Side-chain swaps in a minibinder for a UPF0033 domain-containing protein

Target, a UPF0033 domain-containing protein: MENESGEPDYDQELDTRGLYCPEPLFEVRNLSETLEVGDCFKVIADDPAAEEDLKRWAKRTETKLVEFQKDGEDLIFYFKKMK

Starting binder: SPLSEKERKKMLIFMMFKALYRIHIKIDKAAARGGSFTPEEQKEYEENAEATTELIGEAAGASEEEKEELREIARNSPLAYLLTMARKIVELIL

A model of the two together, with the target as the first chain:
């Protein structure tokens, strides 16, 4: 389901801009551990390493990457917790 | 013991993260001055790097040989050490 801007809906948002490896991944893992199965969360990062790190984390944890966008230096992830 | 293995690993990762953050700040401060570490910064860097190296041994089961390789990196380049250890923490989280 998407909001008015065409953006996937989300329950939580985590902004990690200004943080560098390994901080964005650390924050995403911590947030995910507080969430329930089915919860959706948006992550914003501007560390170039975060794209690979968060995609690998999502695959490793079987977290669904609903959508990924690049907006200038910003990396925007929409995840859904599947387990 | 009072901590599960999973909880202990999370604690070790957090401790490594804090030590690396202190190293990162020192590197940024030195770079802003256009120079190298002061003697006090060098001492603090060495202490933080050694602590982080020992923590990776506990968290990931790094061998004494692997730890000595990390110490060599730490002696040669604080920036290389920071980047190497940041990647190792990522792999522990994954």
């Amino acid at each position: 389901m998407e909001n008015e801007s065409g953006e996937p809906d989300y329950d939580q948002e985590l902004d990690t801009r200004g943080l560098y490896c390994p901080e964005p991944l650390f924050e995403v893992r911590n947030l995910s551990e507080t969430l329930e199965v089915g919860d959706c969360f948006k992550v914003i990062a501007d560390d170039p390493a975060a794209e690979e790190d968060l995609k690998r984390w999502a695959k490793r944890t079987e977290t669904k990457l609903v959508e990924f966008q690049k907006d200038g230096e910003d990396l925007i992830f929409y995840f859904k917790k599947m387990k | 013991s009072p901590l599960s293995e999973k909880e202990r690993k999370k604690m070790l990762i957090f401790m490594m993260f804090k030590a690396l953050y202190r190293i990162h700040i020192k590197i940024d401060k030195a770079a802003a001055r256009g120079g190298s570490f002061t003697p006090e910064e060098q001492k603090e860097y060495e202490e933080n790097a050694e602590a982080t190296t020992e923590l990776i041994g506990e968290a990931a089961g790094a061998s004494e040989e692997e730890k000595e390789e990390l110490r060599e990196i730490a002696r040669n380049s604080p920036l290389a050490y920071l980047l190497t250890m940041a990647r190792k923490i990522v792999e522990l989280i994954l």

All structures and binding outcomes here are predictions from modelled complexes, not measurements.

Does p.Val90Phe with p.Leu94Tyr reduce the binder's affinity for the target?

Result: Yes, predicted affinity falls. Binder Val90 sits against target Pro22, Leu25 and Asp53, and binder Leu94 against target Leu25, Arg56 and Trp57. The variant cannot be placed reliably, perhaps because the rings need too much room. The starting binder remains the working design, which is replaced only when a variant beats it.

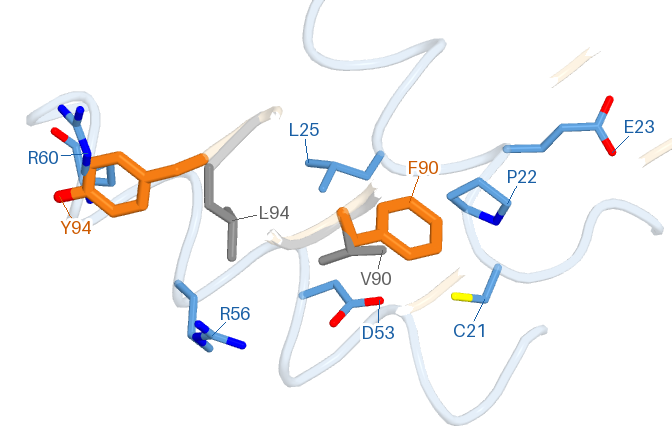
p.Val90Phe and p.Leu94Tyr overlaid on the earlier pose near target Leu25 and Arg56, with old side chains gray, new ones orange and target residues blue. Dashes in these pictures mark polar contacts in a single prediction; the text follows the consensus of the predictions, so the two can differ.

Would p.Ala86Arg hurt the binder's grip?

Result: No, it should improve it greatly. In the binder's fourth helix, alanine touches target Cys21, whereas the long, positive arginine reaches target Asp53 and forms a salt bridge. The pose shifts too, bringing binder Phe14 against target Pro22 and Glu23 while breaking binder Lys10's bridge to target Glu33, so the new charge pair may be only part of the reason. Arg86 joins the working design.

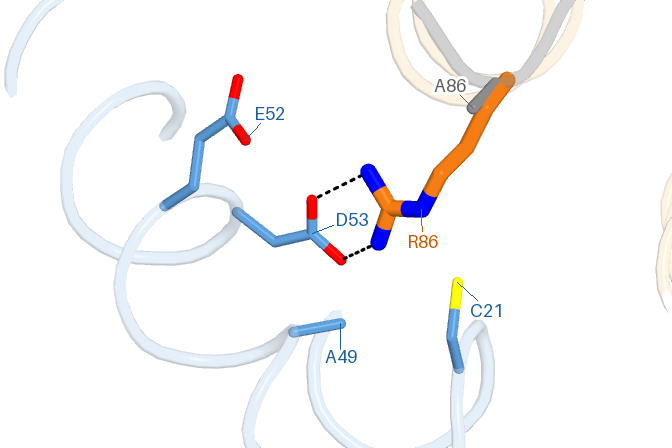
p.Ala86Arg near target Cys21 and Asp53, with the old binder overlaid on the new pose.

True or false: p.Glu91Trp strengthens binding.

Result: False; predicted binding gets much weaker. Binder Glu91 pairs with target Arg56 and Arg60. A bulky, neutral tryptophan cannot make those salt bridges, which may be why no dependable pose emerges.

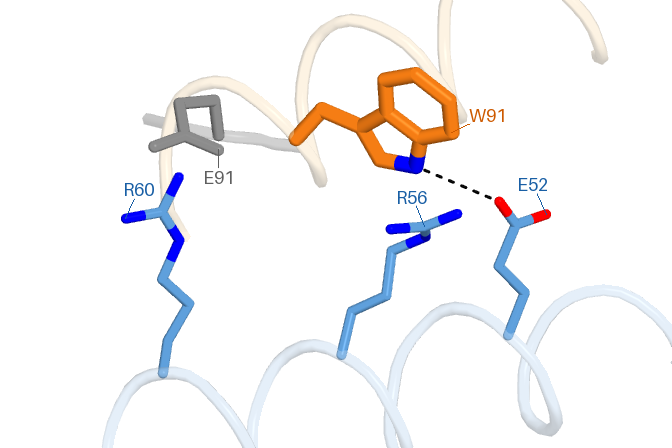
p.Glu91Trp beside target Arg56 and Arg60.

Does combining p.Ile13Val and p.Phe14Leu loosen the binder's hold?

Result: Yes, the modelled hold is reduced. Both first-helix positions still touch target Phe26, but binder residue 14 loses target Glu23. Smaller side chains may cover this surface less well, though neither swap can be singled out.

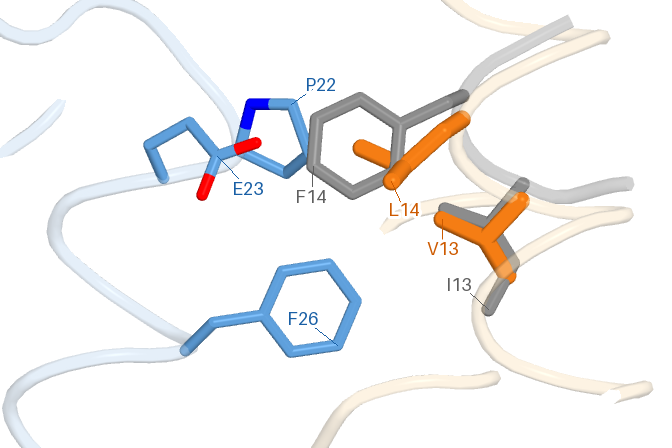
p.Ile13Val and p.Phe14Leu with target Pro22, Glu23 and Phe26.

Does p.Leu94Met reduce affinity?

Result: Yes, predicted affinity drops sharply. At the binder's tip, methionine meets the same target residues as leucine: Leu25, Arg56, Trp57 and Arg60. The contacts do not explain the loss, though branched leucine may fit better than a flexible, unbranched chain.

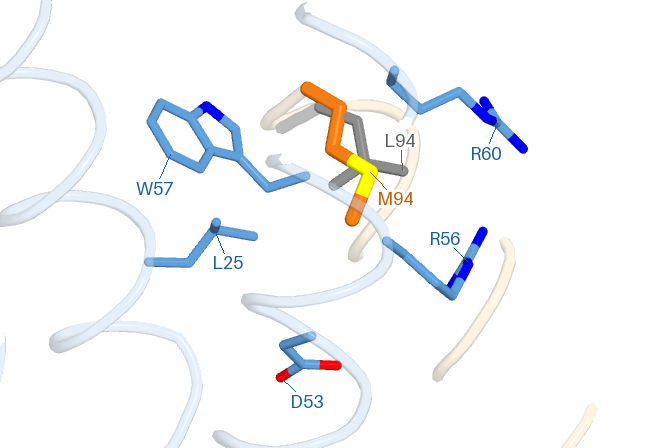
p.Leu94Met among target Leu25, Arg56, Trp57 and Arg60.

Would a variant with p.Lys6Ile and p.Ile93Asn hurt the grip?

Result: Yes, it should weaken binding severely. Binder Lys6 has no lasting partner, but Ile93 nestles against target Pro22, Leu25 and Phe26. Polar asparagine on that greasy patch is the likelier culprit, although the swaps come together and the variant's placement is uncertain.

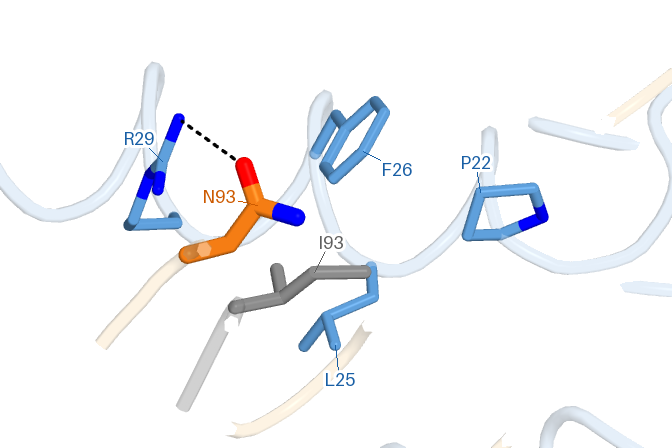
p.Ile93Asn near target Pro22, Leu25 and Phe26.

True or false: p.Val90His strengthens binding.

Result: False; computed binding is far weaker. Binder Val90 rests against target Asp53, and the histidine variant finds no convincing position. As with the earlier phenylalanine, a ring may be too large here.

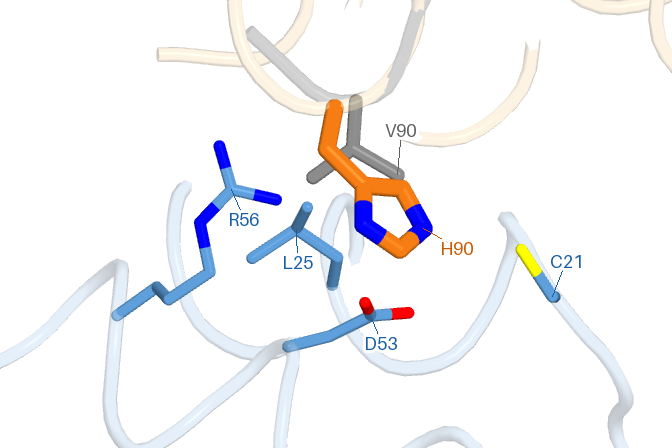
p.Val90His overlaid on the earlier pose near target Leu25 and Asp53.

Do p.Glu91Gln and p.Ile93Glu together reduce how well the binder holds on?

Result: Yes, the predicted hold is greatly reduced. Glutamine removes the charge that pairs with target Arg56 and Arg60, while glutamate puts a charge where isoleucine meets target Leu25 and Phe26. Either could do harm, and the modelled complex is too uncertain to say more.

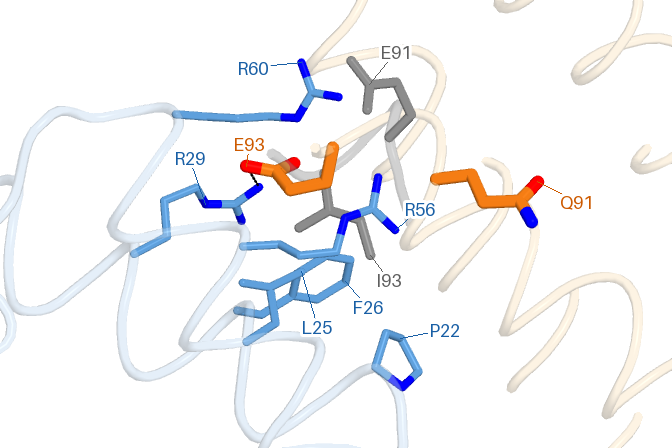
p.Glu91Gln and p.Ile93Glu with target Leu25, Phe26, Arg56 and Arg60.

Does p.Phe17Leu with p.Tyr21Arg reduce affinity?

Result: No, it raises predicted affinity substantially. Binder Tyr21 has no consistent contact, but arginine there forms a salt bridge with target Glu23. At binder position 17, phenylalanine touches target Cys21 and Pro22, while leucine lies against Pro22, Glu23 and Phe26.

The pose shifts as well. Binder Lys6 and Lys10 gain bridges to target Glu33, binder His24 meets target Tyr20, and binder Arg86 gives up its bridge to target Asp53. Better charge matching along the first helix plausibly helps, but the credit cannot be divided. Both swaps enter the working design.

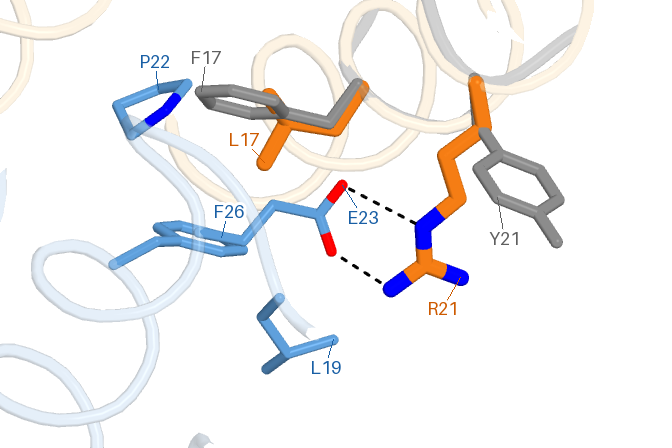
p.Phe17Leu and p.Tyr21Arg near target Pro22, Glu23 and Phe26, with the old binder overlaid on the new pose.

Would p.Lys6Arg with p.Glu91Arg hurt the grip?

Result: Yes, binding is expected to weaken. Binder residue 6 keeps its bridge to target Glu33, but residue 91 loses its bridge to target Arg56, and binder Val90 leaves target Asp53. Reversing the charge beside a positive target residue seems the likelier cause.

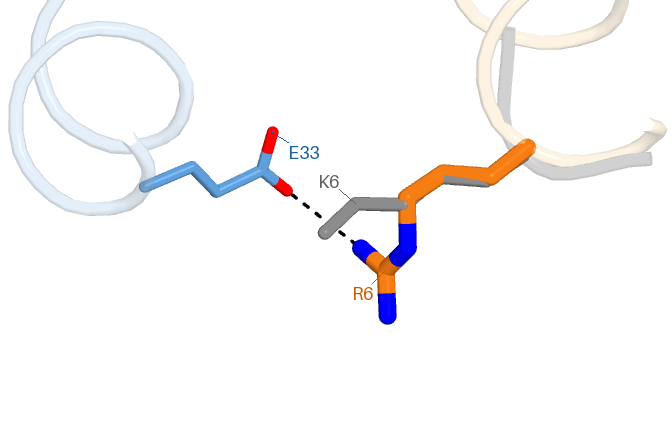
p.Lys6Arg beside target Glu33.

True or false: p.His24Glu with p.Ala51Arg strengthens binding.

Result: False; predicted binding gets weaker. Binder residue 24 still touches target Tyr20, and residue 51, in the binder's second helix, has no stable contact before or after. The contacts leave this loss unexplained.

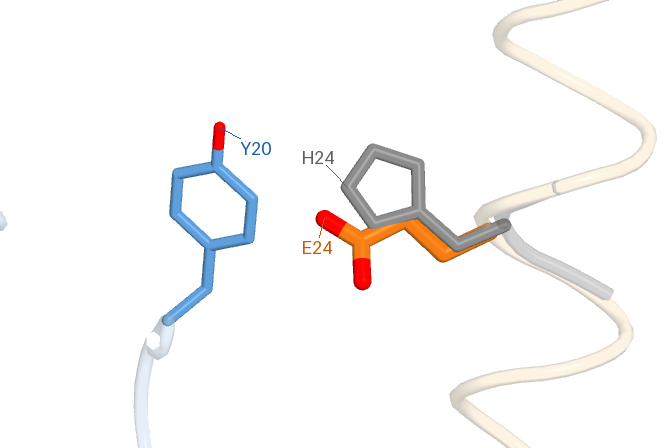
p.His24Glu beside target Tyr20.

Do p.Ile13Trp and p.Ile93Trp loosen the binder's hold?

Result: Yes, the modelled hold is much looser. Both tryptophans keep the isoleucines' neighbours, including target Phe26. However, binder Lys10 loses its bridge to target Glu33, and binder Leu17 parts from target Glu23, suggesting that the added bulk disturbs the surrounding fit.

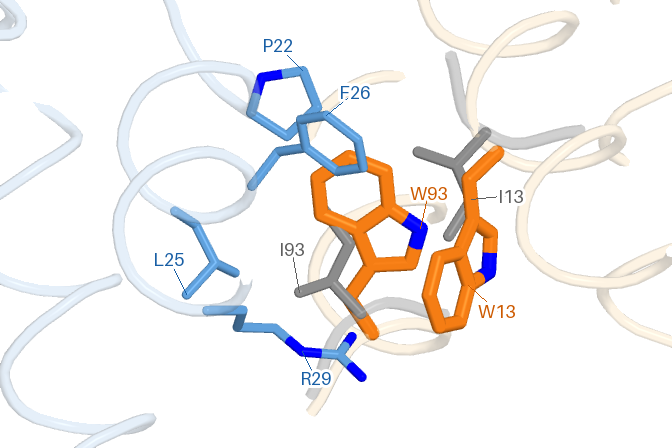
p.Ile13Trp and p.Ile93Trp with target Pro22, Leu25, Phe26 and Arg29.

Does p.His24Tyr with p.Glu91Asp reduce affinity?

Result: Yes, computed affinity falls. The new residues preserve the contact with target Tyr20 and the bridge to target Arg56, but binder Val90 no longer touches target Asp53. Aspartate's shorter reach may matter, though the tyrosine could equally be responsible.

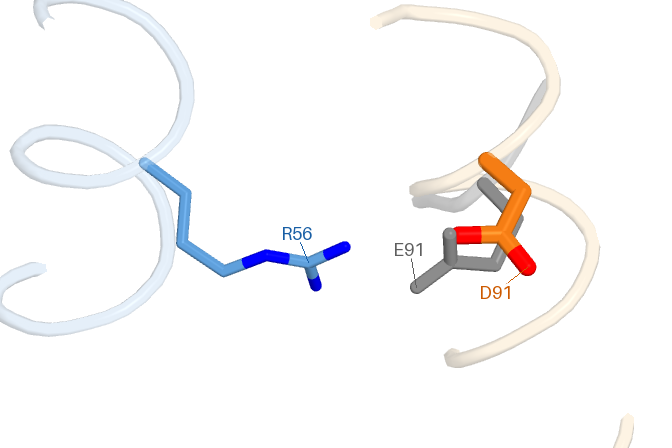
p.Glu91Asp beside target Arg56.

Would a variant with p.Arg86Val and p.Leu94Phe hurt the grip?

Result: Yes, it should weaken binding greatly. In the working design, Arg86 lies along target Cys21 and Pro22 and hydrogen-bonds to the Cys21 backbone. Valine's side chain cannot make that bond, and phenylalanine may crowd the site by target Trp57. With no trustworthy pose, both remain guesses.

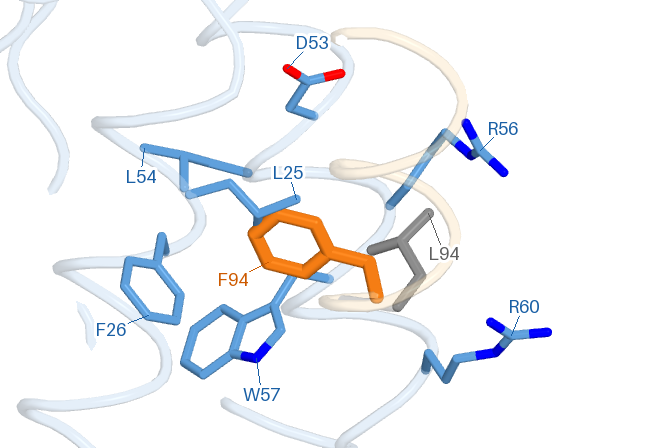
p.Leu94Phe overlaid on the earlier pose near target Leu25, Arg56 and Trp57.

True or false: p.His24Phe strengthens binding.

Result: False; modelled binding gets weaker. Either ring touches target Tyr20, but in the variant binder Phe14 loses target Phe26, and binder Lys9 comes near the like-charged target Arg29. Histidine's smaller, polar ring may seat the helix better.

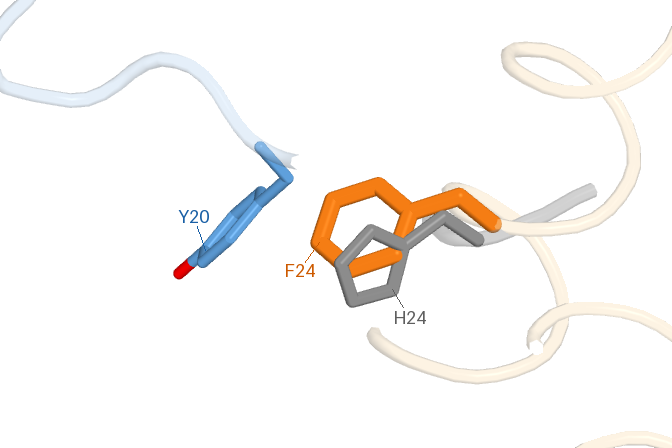
p.His24Phe beside target Tyr20.

Does p.His24Tyr with p.Asn76Glu reduce how well the binder holds on?

Result: Yes, the predicted hold is reduced. Tyrosine maintains the contact with target Tyr20, and residue 76, in the binder's third helix, has no regular partner in either form. The contacts offer no explanation, though the result fits a preference for histidine.

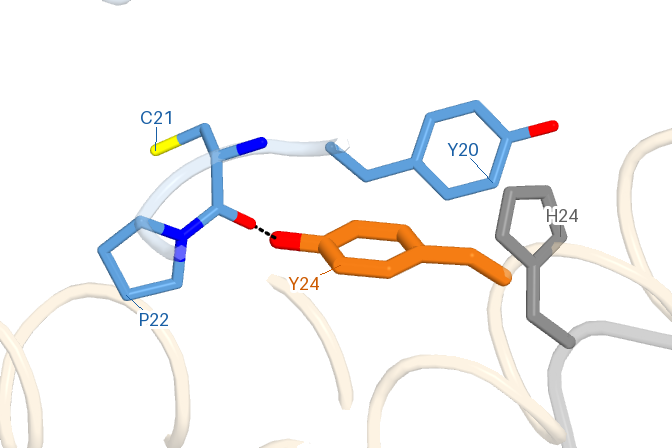
p.His24Tyr with target Tyr20, Cys21 and Pro22.

Does p.Leu17Ala with p.Lys29Arg reduce affinity?

Result: Yes, predicted affinity falls. Alanine retains target Pro22 but no longer reaches Glu23 or Phe26, and binder Arg86 slips off target Pro22. Binder residue 29 makes no lasting contact either way, so the lost leucine packing is the likelier cause.

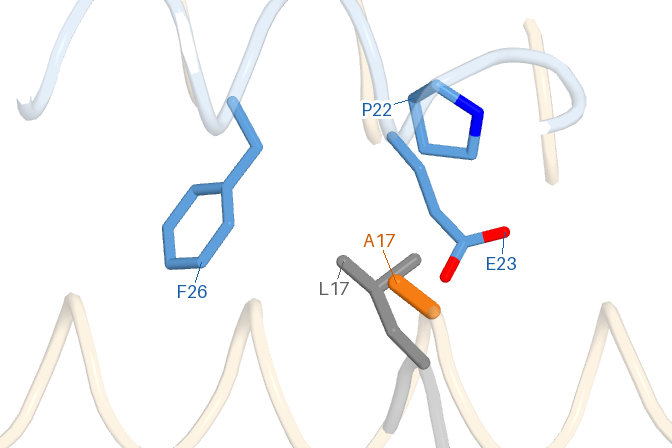
p.Leu17Ala with target Pro22, Glu23 and Phe26.

Would p.Phe14His hurt the grip?

Result: No, binding should hold about steady. Histidine meets target Phe26 as phenylalanine does, suggesting that this position tolerates a more polar ring. The working design keeps Phe14.

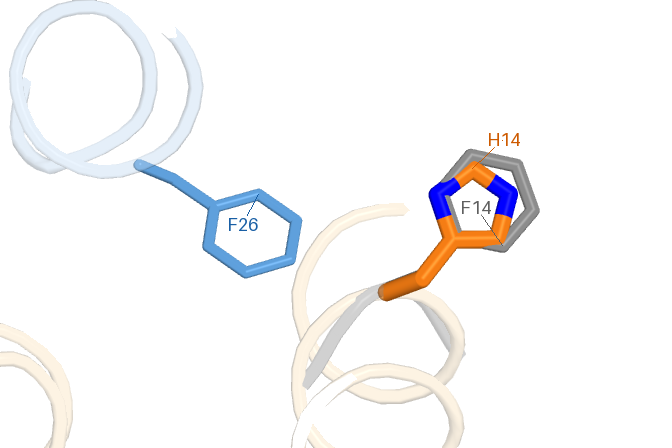
p.Phe14His beside target Phe26.

True or false: p.Lys9Glu with p.Ile56Tyr strengthens binding.

Result: True, predicted binding improves. Binder Lys9 has no stable partner, whereas glutamate forms a salt bridge with target Arg29. Binder residue 56, in the second helix, makes no consistent contact before or after, so the bridge is the likelier source of the gain, although it is not tested alone. The gain comes despite binder Lys6 nearing target Arg29 and binder Phe14 leaving target Phe26. Both swaps are kept.

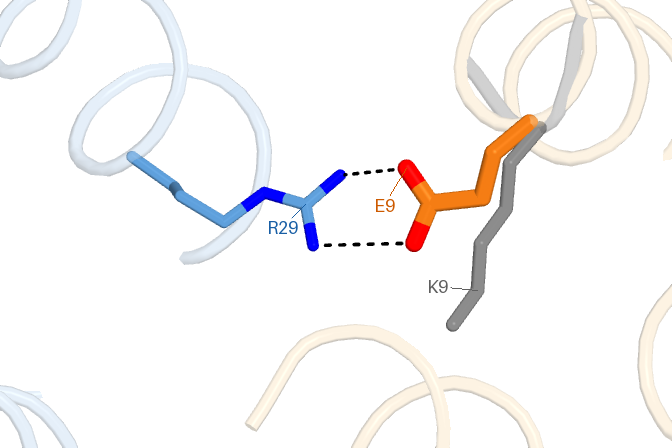
p.Lys9Glu beside target Arg29.

The best design overall carries p.Lys9Glu, p.Phe17Leu, p.Tyr21Arg, p.Ile56Tyr and p.Ala86Arg. It has a confidently modelled interface and is predicted to bind far better than the start.

Final binder: SPLSEKEREKMLIFMMLKALRRIHIKIDKAAARGGSFTPEEQKEYEENAEATTELYGEAAGASEEEKEELREIARNSPLAYLLTMRRKIVELIL

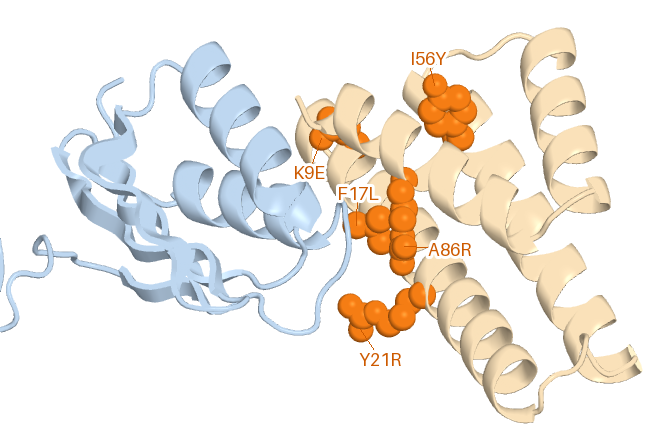
The whole final complex, with the target pale blue, the binder pale orange and side chains that differ from the start as orange spheres.

For this target, the predictions favor medium-sized, branched hydrophobic side chains at the centre of the interface. Binder Ile13, Leu17, Ile89, Val90 and Ile93 cover target Pro22, Leu25 and Phe26, while binder Leu94 fits beside target Leu25 and Trp57.

Around that centre they favor complementary charges: binder Lys6 and Lys10 for target Glu33, binder Glu9 for target Arg29, binder Arg21 for target Glu23, binder Arg87 for target Asp53, and binder Glu91 for target Arg56. They also favor arginine at binder position 86, which ends up bonding to the target's Cys21 backbone, and histidine at binder position 24, against target Tyr20.

They argue against rings at binder position 90, polar or oversized residues at 93, replacing Leu94, trimming Leu17 and giving up the negative charge at 91, although several of these warnings rest on paired swaps.